# Fitting a nanobody to a helical face of a HEPN domain-containing protein

The site on this HEPN domain-containing protein mixes leucines and isoleucines with lysines and glutamates. A binder has to cover the nonpolar side chains while leaving their charged neighbours either in water or paired with polar partners.

Target sequence: MVNNNLREGLRWVDQAEADLKTAKDCLKDGNFYASAFFSQQCAEKALKAFLFFKGFRALITHSVLELLEKSSELEAVFNKFIDCGKELDRHYIGSRYPNFYPSGAPYQYYTREVAEKCINCAELILIESKKLMKG

Starting nanobody: QVQLQESGGGLVQAGGSLRLSCAASGSSLSDLVMDWDRQAPGKQRELVATILTLGSTDYADSVKGRFTISRDNAKNTVYLQMNSLKPEDTAVYYCNAFDVFKTADGAEYWGQGTQVTVSS

A model of the two together, with the target as the first chain:
């Protein structure tokens, strides 16, 4: 019944976990912009994993907020992460492209505090997605 | 396999303090999200406090300002400092660990619990 959906969801969890580890390694190395980016990647994949597990298809958005809103229709607990989605979405583009800023390069706009906040957000979303995929 | 052992519970007067400890073995706290949960008789288990892998903390509204979760990675131990205790804090307190980096199977671990009783 759910084995194909669960199998696909677990592939996305596996990559989300790898992205979270990458985000934490970047934090240790002082690469705060990359840490924020990979935190967004972790959260995006974690929510896609949950939605694939629930039988959704064609999840083409990169927006953590949109994925959270969709996920909360199925499990209200995801509503508590809406502010996390807003934070992480800023970093999908903002961590990589200079034209997002009036001057300088994206990496100059990132701090340890921002990176830590992003990791915490991603960790919370990943944990909840994994818990709800087990039952 | 992660094993969790709680200690520090007991009987205390209202307004008093206790410190609970949760010693972990089988994995490093740096990979674990650690929770304290509690369950009073006839009530559902509720989350009391969380400490994330980077040390960020969060609390249930009912305990904010009174309880503090912390950890000592060298001792592989998480603490719950409970101040200004109230009779409604009476419950069995459970330590919980979630391994963030394991695949879905076998990621969550629970201790046996420790009783906290607050007399009025």
């Amino acid at each position: 019944m759910v084995n194909n959906n669960l199998r696909e969801g677990l592939r996305w969890v596996d990559q989300a976990e790898a992205d979270l580890k990458t985000a934490k390694d970047c934090l240790k190395d002082g690469n705060f912009y990359a840490s924020a980016f990979f935190s967004q990647q972790c959260a995006e994949k974690a929510l896609k994993a949950f939605l694939f597990f629930k039988g959704f298809r064609a999840l083409i958005t990169h927006s953590v907020l949109e994925l959270l809103e969709k996920s909360s229709e199925l499990e209200a607990v995801f509503n508590k992460f809406i502010d996390c989605g807003k934070e992480l979405d800023r970093h999908y583009i903002g961590s990589r492209y200079p034209n997002f800023y009036p001057s300088g390069a994206p990496y100059q706009y990132y701090t340890r505090e921002v990176a830590e906040k992003c990791i915490n957000c991603a960790e919370l979303i990943l944990i909840e997605s994994k818990k709800l995929m087990k039952g | 396999q992660v094993q969790l052992q709680e200690s520090g519970g007991g009987l205390v007067q209202a307004g008093g303090s206790l410190r609970l400890s949760c010693a972990a073995s089988g994995s490093s706290l740096s990979d674990l999200v650690m929770d304290w949960d509690r369950q009073a008789p006839g009530k559902q288990r509720e989350l009391v406090a969380t400490i994330l892998t980077l040390g960020s903390t969060d609390y249930a509204d009912s305990v904010k300002g009174r309880f503090t979760i912390s950890r000592d990675n060298a001792k592989n131990t998480v603490y719950l400092q409970m101040n200004s205790l109230k009779p409604e804090d009476t419950a069995v307190y459970y330590c919980n660990a979630f391994d963030v980096f394991k695949t879905a199977d076998g990621a969550e671990y629970w201790g046996q619990g420790t009783q906290v009783t607050v007399s009025s």

All structures and binding effects here are computed, not measured. Numbering runs sequentially along each chain rather than following an antibody scheme. Mutations are always in the nanobody, and each candidate is built on and compared with the reference, the best design so far.

At the start, Val33 in CDR1 rests on target Glu123 and Ile127. CDR2 contributes Leu52, Thr53 and Leu54. In CDR3, Phe98 and Phe101 lie against the helices, while the backbone of Val100 and Lys102 hydrogen-bonds to target Lys130.

## 1. Position 101

Tryptophan in place of Phe101 seems, in the prediction, strongly unfavorable to binding. Phenylalanine lies against target Leu20, Lys21 and Lys24, whereas the mutant cannot be placed reliably on the target. The larger indole may fit this surface poorly.

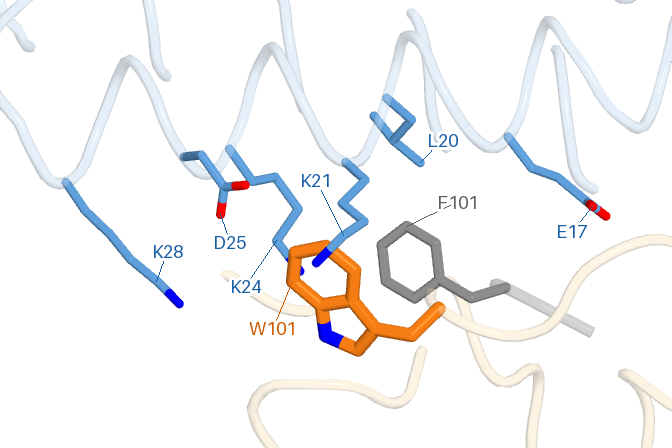
Tryptophan (orange) in place of Phe101 (gray), with target residues including Leu20, Lys21 and Lys24 in blue. Throughout, dashed lines are the polar contacts of just the one model drawn; a bond that most other predictions lack is treated as absent in the text.

## 2. Position 99

Histidine in place of Asp99 brings a predicted gain in complex formation. Both residues only graze target Lys130, but the binder's Phe101 now also reaches target Glu17. The benefit may be indirect, through the shape of CDR3. This candidate becomes the reference.

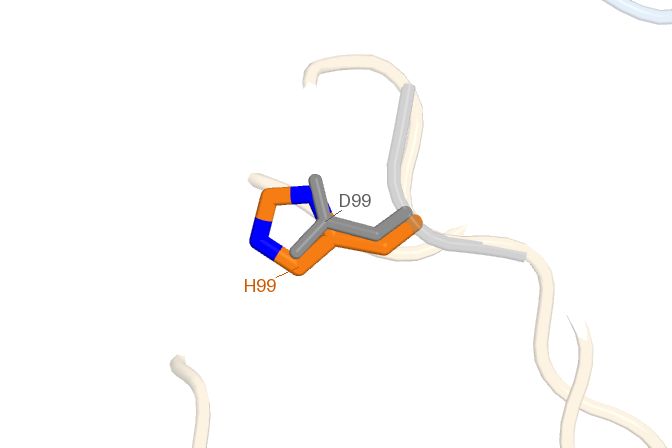
Histidine in place of Asp99, with no target residue near enough to draw.

## 3. Positions 98 and 99

According to the structural model, tyrosine in place of Phe98 with lysine in place of His99 greatly decreases binding. Tyrosine still meets target Ile127, Lys130 and Lys131, and position 99 stays peripheral. Elsewhere, the binder's Val33 and Val100 leave target Glu123, and its Lys102 loses the backbone bond to target Lys130. This suggests shifted loops, though neither mutation can be blamed alone.

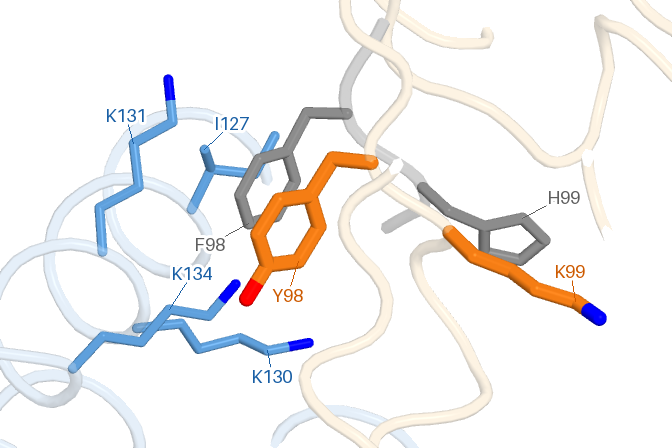
Tyrosine in place of Phe98 and lysine in place of His99, near target Ile127, Lys130 and Lys131.

## 4. Positions 52, 54 and 100

Lysine in place of Leu52, glycine in place of Leu54 and isoleucine in place of Val100 together appear highly unfavorable to predicted binding. No dependable complex emerges. In the reference, Leu52 covers target Asn120 and Leu124, Leu54 covers target Leu27, Glu116 and Ile119, and Val100 meets target Glu123. Losing the leucines' nonpolar cover is a plausible cause.

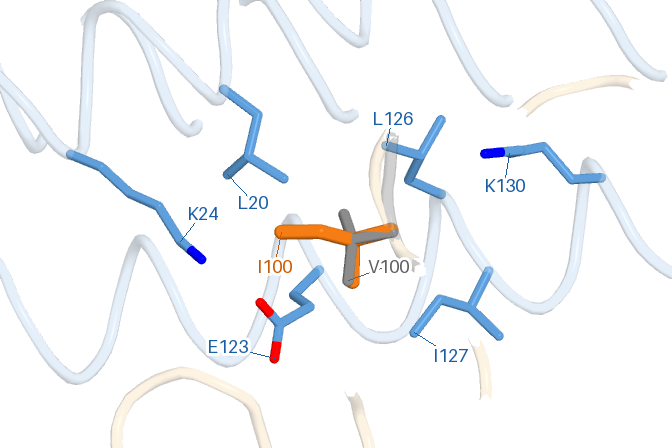
Isoleucine in place of Val100, overlaid on the reference pose near target Leu20, Glu123 and Ile127.

## 5. Positions 30 and 101

For alanine in place of Ser30 with tryptophan in place of Phe101, the computed consequence is a large loss. Position 30 gives up its backbone hydrogen bond to target Lys24. The indole touches that lysine but lacks phenylalanine's contact with target Glu17. The binder's Val100 and Ala104 also withdraw from target Glu123 and Lys134, respectively. Candidate 1 suggests that tryptophan alone could account for the loss.

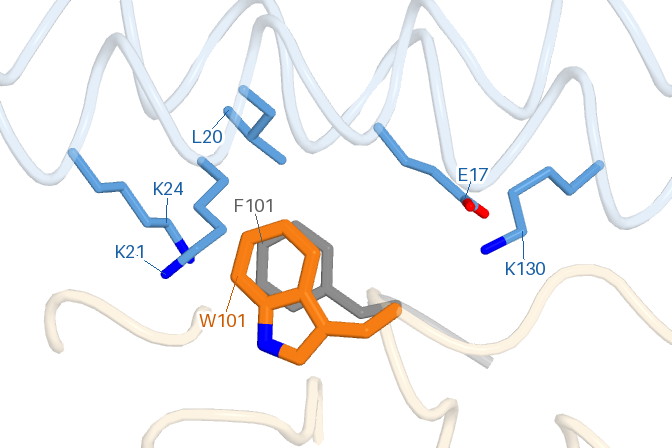
Tryptophan in place of Phe101, near target Glu17, Leu20, Lys21 and Lys24.

## 6. Positions 53, 98 and 100

In the model, serine in place of Thr53, tryptophan in place of Phe98 and arginine in place of Val100 sharply decrease binding. Thr53 had hydrogen-bonded to target Lys24 and Glu123; serine keeps its hydroxyl but drops its methyl. The other mutations add bulk beside target Ile127 and positive charge near target Lys130. With no trustworthy geometry, their effects cannot be separated.

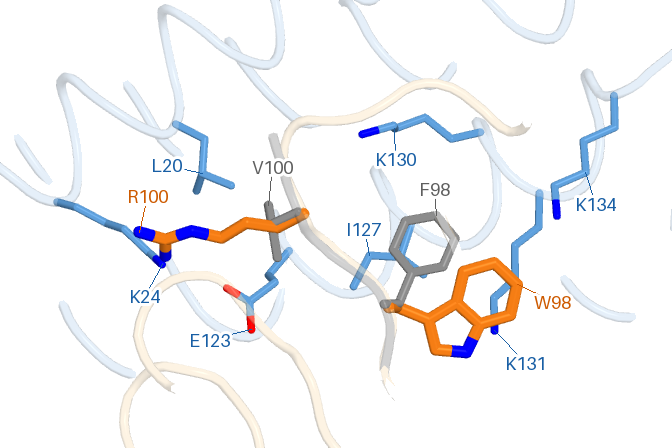
Tryptophan in place of Phe98 and arginine in place of Val100, overlaid on the reference pose near target Glu123, Ile127 and Lys130.

## 7. Positions 54, 99 and 102

Glycine in place of Leu54, asparagine in place of His99 and glutamate in place of Lys102 seem very unfavorable to modelled binding. The nanobody's position becomes uncertain. Glycine has no side chain to cover target Leu27 and Ile119, and the CDR3 mutations might disturb the backbone that meets target Lys130.

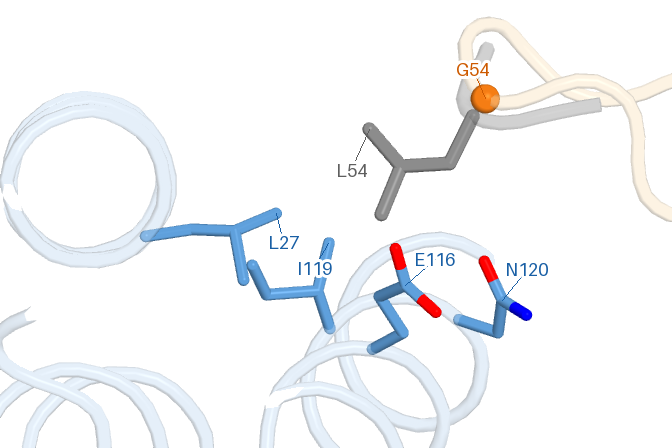
Glycine in place of Leu54, near target Leu27, Glu116 and Ile119.

## 8. Positions 52 and 53

Phenylalanine in place of Leu52 with isoleucine in place of Thr53 gives a large predicted loss. No reliable arrangement is found. Isoleucine lacks the hydroxyl that suits target Lys24 and Glu123, and the rigid ring may sit poorly on target Asn120 and Leu124.

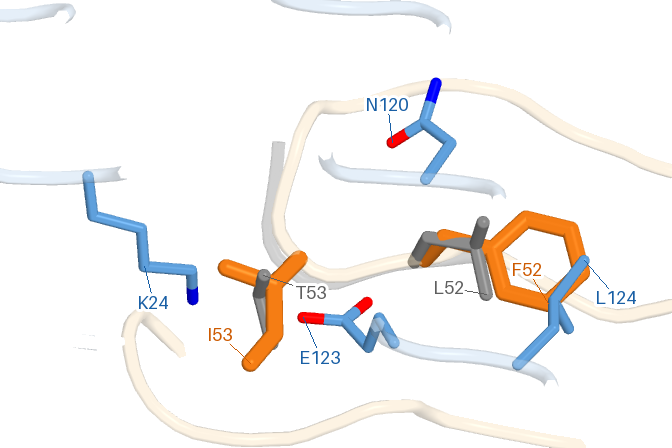
Phenylalanine in place of Leu52 and isoleucine in place of Thr53, overlaid on the reference pose near target Lys24, Asn120, Glu123 and Leu124.

## 9. Position 102

According to the model, arginine in place of Lys102 leaves binding essentially unaffected. Both bond to target Lys130 through the backbone, which may explain why exchanging positive side chains matters little. The binder's His99 gains a backbone bond to the same lysine without evident benefit. The reference keeps Lys102.

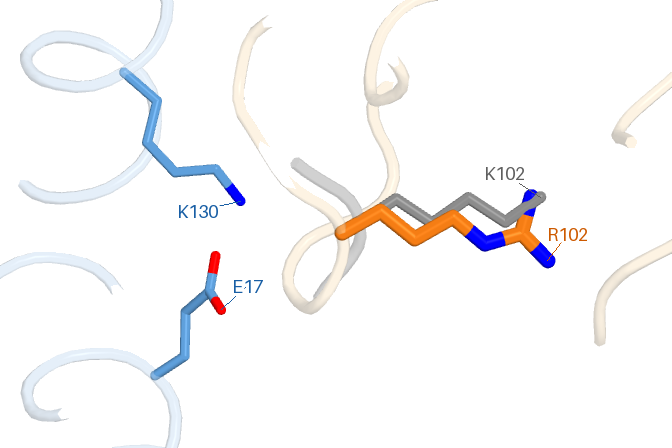
Arginine in place of Lys102, near target Glu17 and Lys130.

## 10. Position 101

Isoleucine in place of Phe101 appears strongly unfavorable to computed binding. It only brushes target Glu17 and Lys21. The binder's Val100 takes over contact with target Leu20, but both it and Lys102 lose their backbone bonds to target Lys130, and Val33 leaves target Glu123. A flat six-membered ring may hold the loop in a way that a short, branched chain cannot.

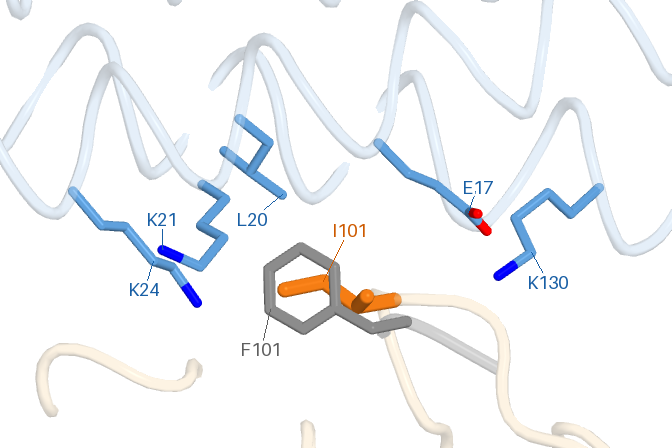
Isoleucine in place of Phe101, near target Glu17, Leu20 and Lys21.

## 11. Positions 101, 104 and 107

For tyrosine in place of Phe101, valine in place of Ala104 and phenylalanine in place of Ala107, the predicted consequence is a gain. Tyrosine preserves the ring's contacts with target Glu17, Leu20 and Lys21. Valine stays on target Lys130 and trades Lys134 for the nonpolar Leu10 and Met133. Position 107, previously without a consistent partner, now lies across target Ile127, Lys130, Lys131 and Lys134; lysine's hydrocarbon stem makes a good surface for a ring.

Nearby, the binder's His99 gains a backbone bond to target Lys130, and its Val100 reaches target Leu20 and Ile127. Val33 and Phe98 release target Ile127 and Lys130, respectively. Broader nonpolar coverage probably helps, but no single mutation can take the credit. All three enter the reference.

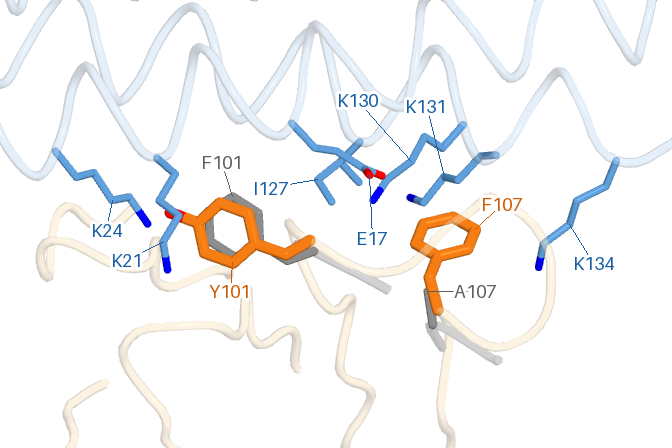
Tyrosine in place of Phe101 and phenylalanine in place of Ala107, near target Glu17, Lys21, Ile127, Lys130 and Lys134.

## 12. Positions 98 and 100

The model indicates that lysine in place of Phe98 with leucine in place of Val100 increases binding. Lysine keeps target Ile127 and Lys131 as partners. Leucine keeps target Leu20, Glu123 and Ile127, along with the backbone bond to Lys130. The binder's Ser30 picks up a backbone bond to target Lys24, while its Val33 leaves target Glu123. Such similar contacts do not clearly explain the gain. Both mutations carry forward.

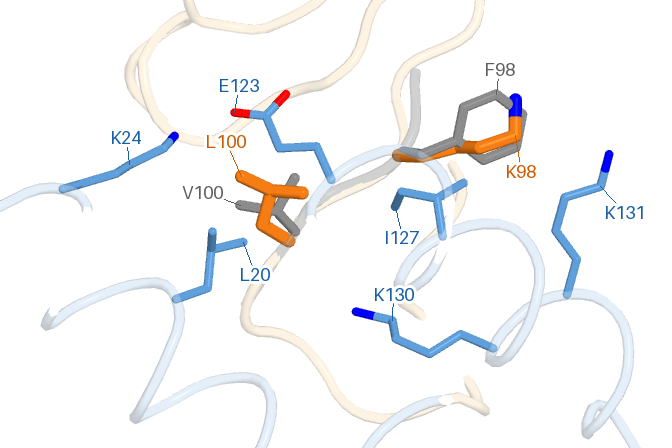
Leucine in place of Val100 and lysine in place of Phe98, near target Leu20, Glu123, Ile127 and Lys131.

## 13. Position 53

Phenylalanine in place of Thr53 seems highly unfavorable to predicted binding. The complex is no longer well defined. A small hydroxyl-bearing residue can bond to both target Lys24 and Glu123, whereas a phenyl ring probably crowds these charges without satisfying them.

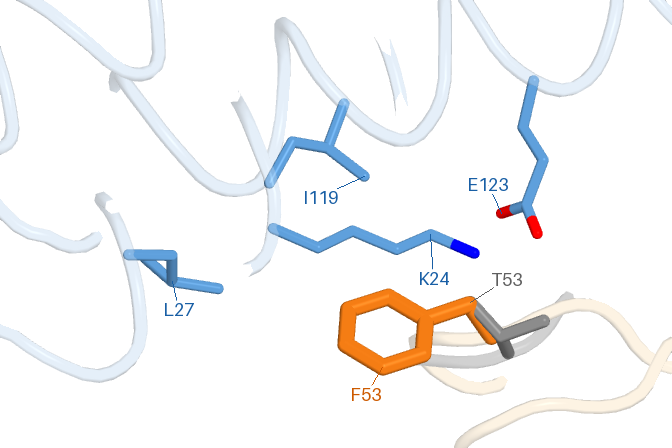
Phenylalanine in place of Thr53, near target Lys24 and Glu123.

## 14. Positions 101, 107 and 108

Tryptophan in place of Tyr101, leucine in place of Phe107 and arginine in place of Glu108 produce a large computed loss. No credible placement results. Glu108 had formed a salt bridge with target Lys134, which arginine would be expected to repel. The bulky indole and the loss of the ring over target Ile127 could also contribute.

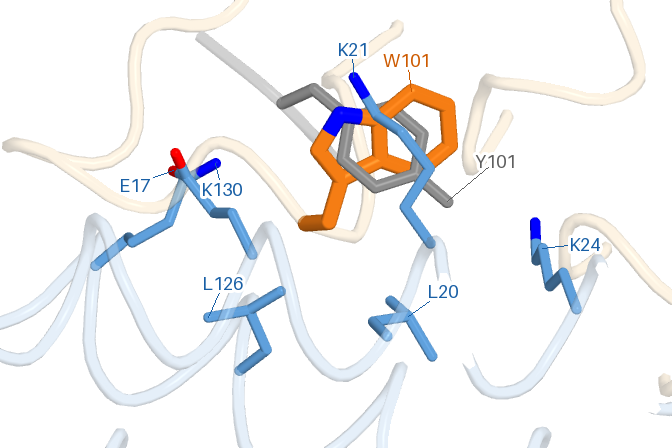
Tryptophan in place of Tyr101, overlaid on the reference pose near target Glu17, Leu20 and Lys21.

## 15. Positions 52, 101 and 108

According to the model, tyrosine in place of Leu52, aspartate in place of Tyr101 and tryptophan in place of Glu108 greatly decrease binding. The new contacts are unresolved. Possible causes include crowding at target Leu124, a negative charge replacing the ring beside target Glu17, and removal of the salt bridge to target Lys134.

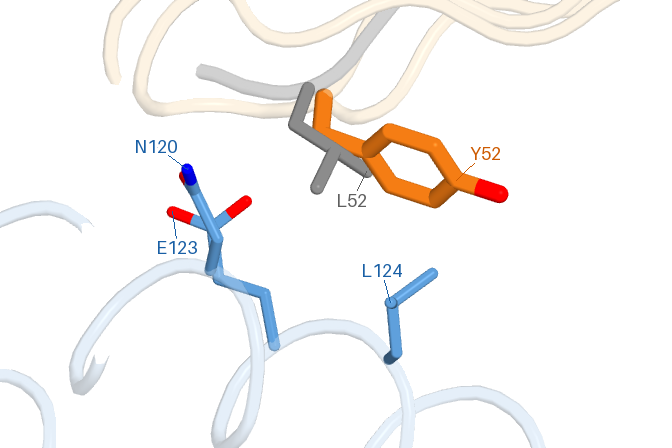
Tyrosine in place of Leu52, overlaid on the reference pose near target Asn120, Glu123 and Leu124.

## 16. Position 52

Proline in place of Leu52 appears unfavorable to modelled binding. It retains target Leu124 but no longer reaches Asn120. Its shorter reach or constrained backbone may be responsible, and the reference keeps leucine.

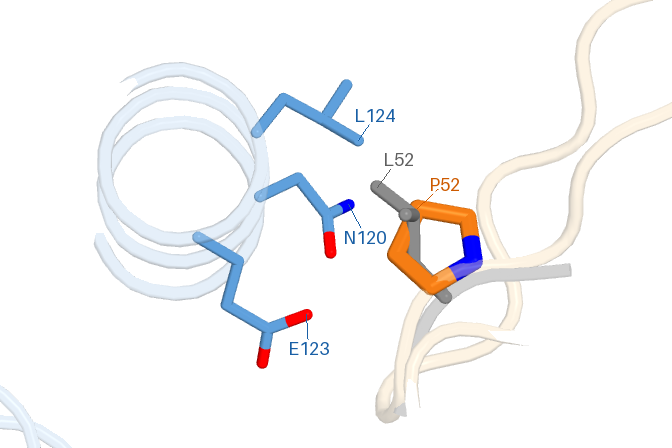
Proline in place of Leu52, near target Asn120, Glu123 and Leu124.

## What the target asks of a binder

Candidate 12 is the best design overall, with predicted binding far better than at the start and a confidently modelled interface. Its mutations all lie in CDR3: Lys98, His99, Leu100, Tyr101, Val104 and Phe107.

Final nanobody: QVQLQESGGGLVQAGGSLRLSCAASGSSLSDLVMDWDRQAPGKQRELVATILTLGSTDYADSVKGRFTISRDNAKNTVYLQMNSLKPEDTAVYYCNAKHLYKTVDGFEYWGQGTQVTVSS

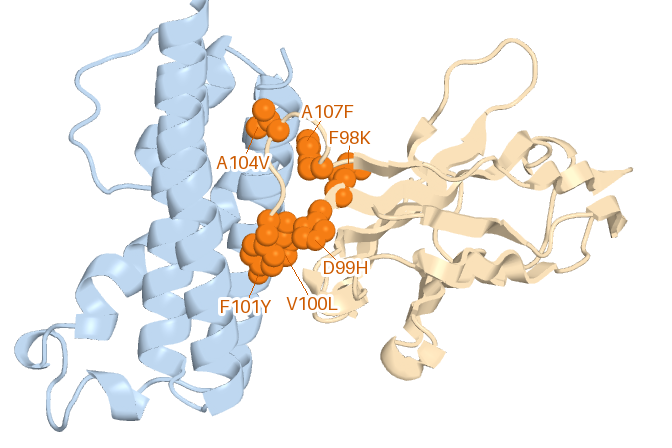
The final complex, with the target in pale blue, the binder in pale orange and the mutated side chains as orange spheres.

In CDR2, the predictions favor a small, hydrogen-bonding threonine at 53, facing target Lys24 and Glu123, flanked by nonpolar leucines at 52 and 54.

In CDR3, they favor histidine at 99, phenylalanine or tyrosine at 101, and a backbone that bonds to target Lys130. Either lysine or arginine serves at 102. Nonpolar Val104 and Phe107 are supported as a group with Tyr101, and Lys98 and Leu100 as a pair. Glu108 complements target Lys134, though it is never tested alone.

The predictions argue against proline at 52, phenylalanine at 53, and tryptophan or isoleucine at 101. Glycine at 54 and loss of the acid at 108 also look best avoided, although that evidence comes only from combined mutations.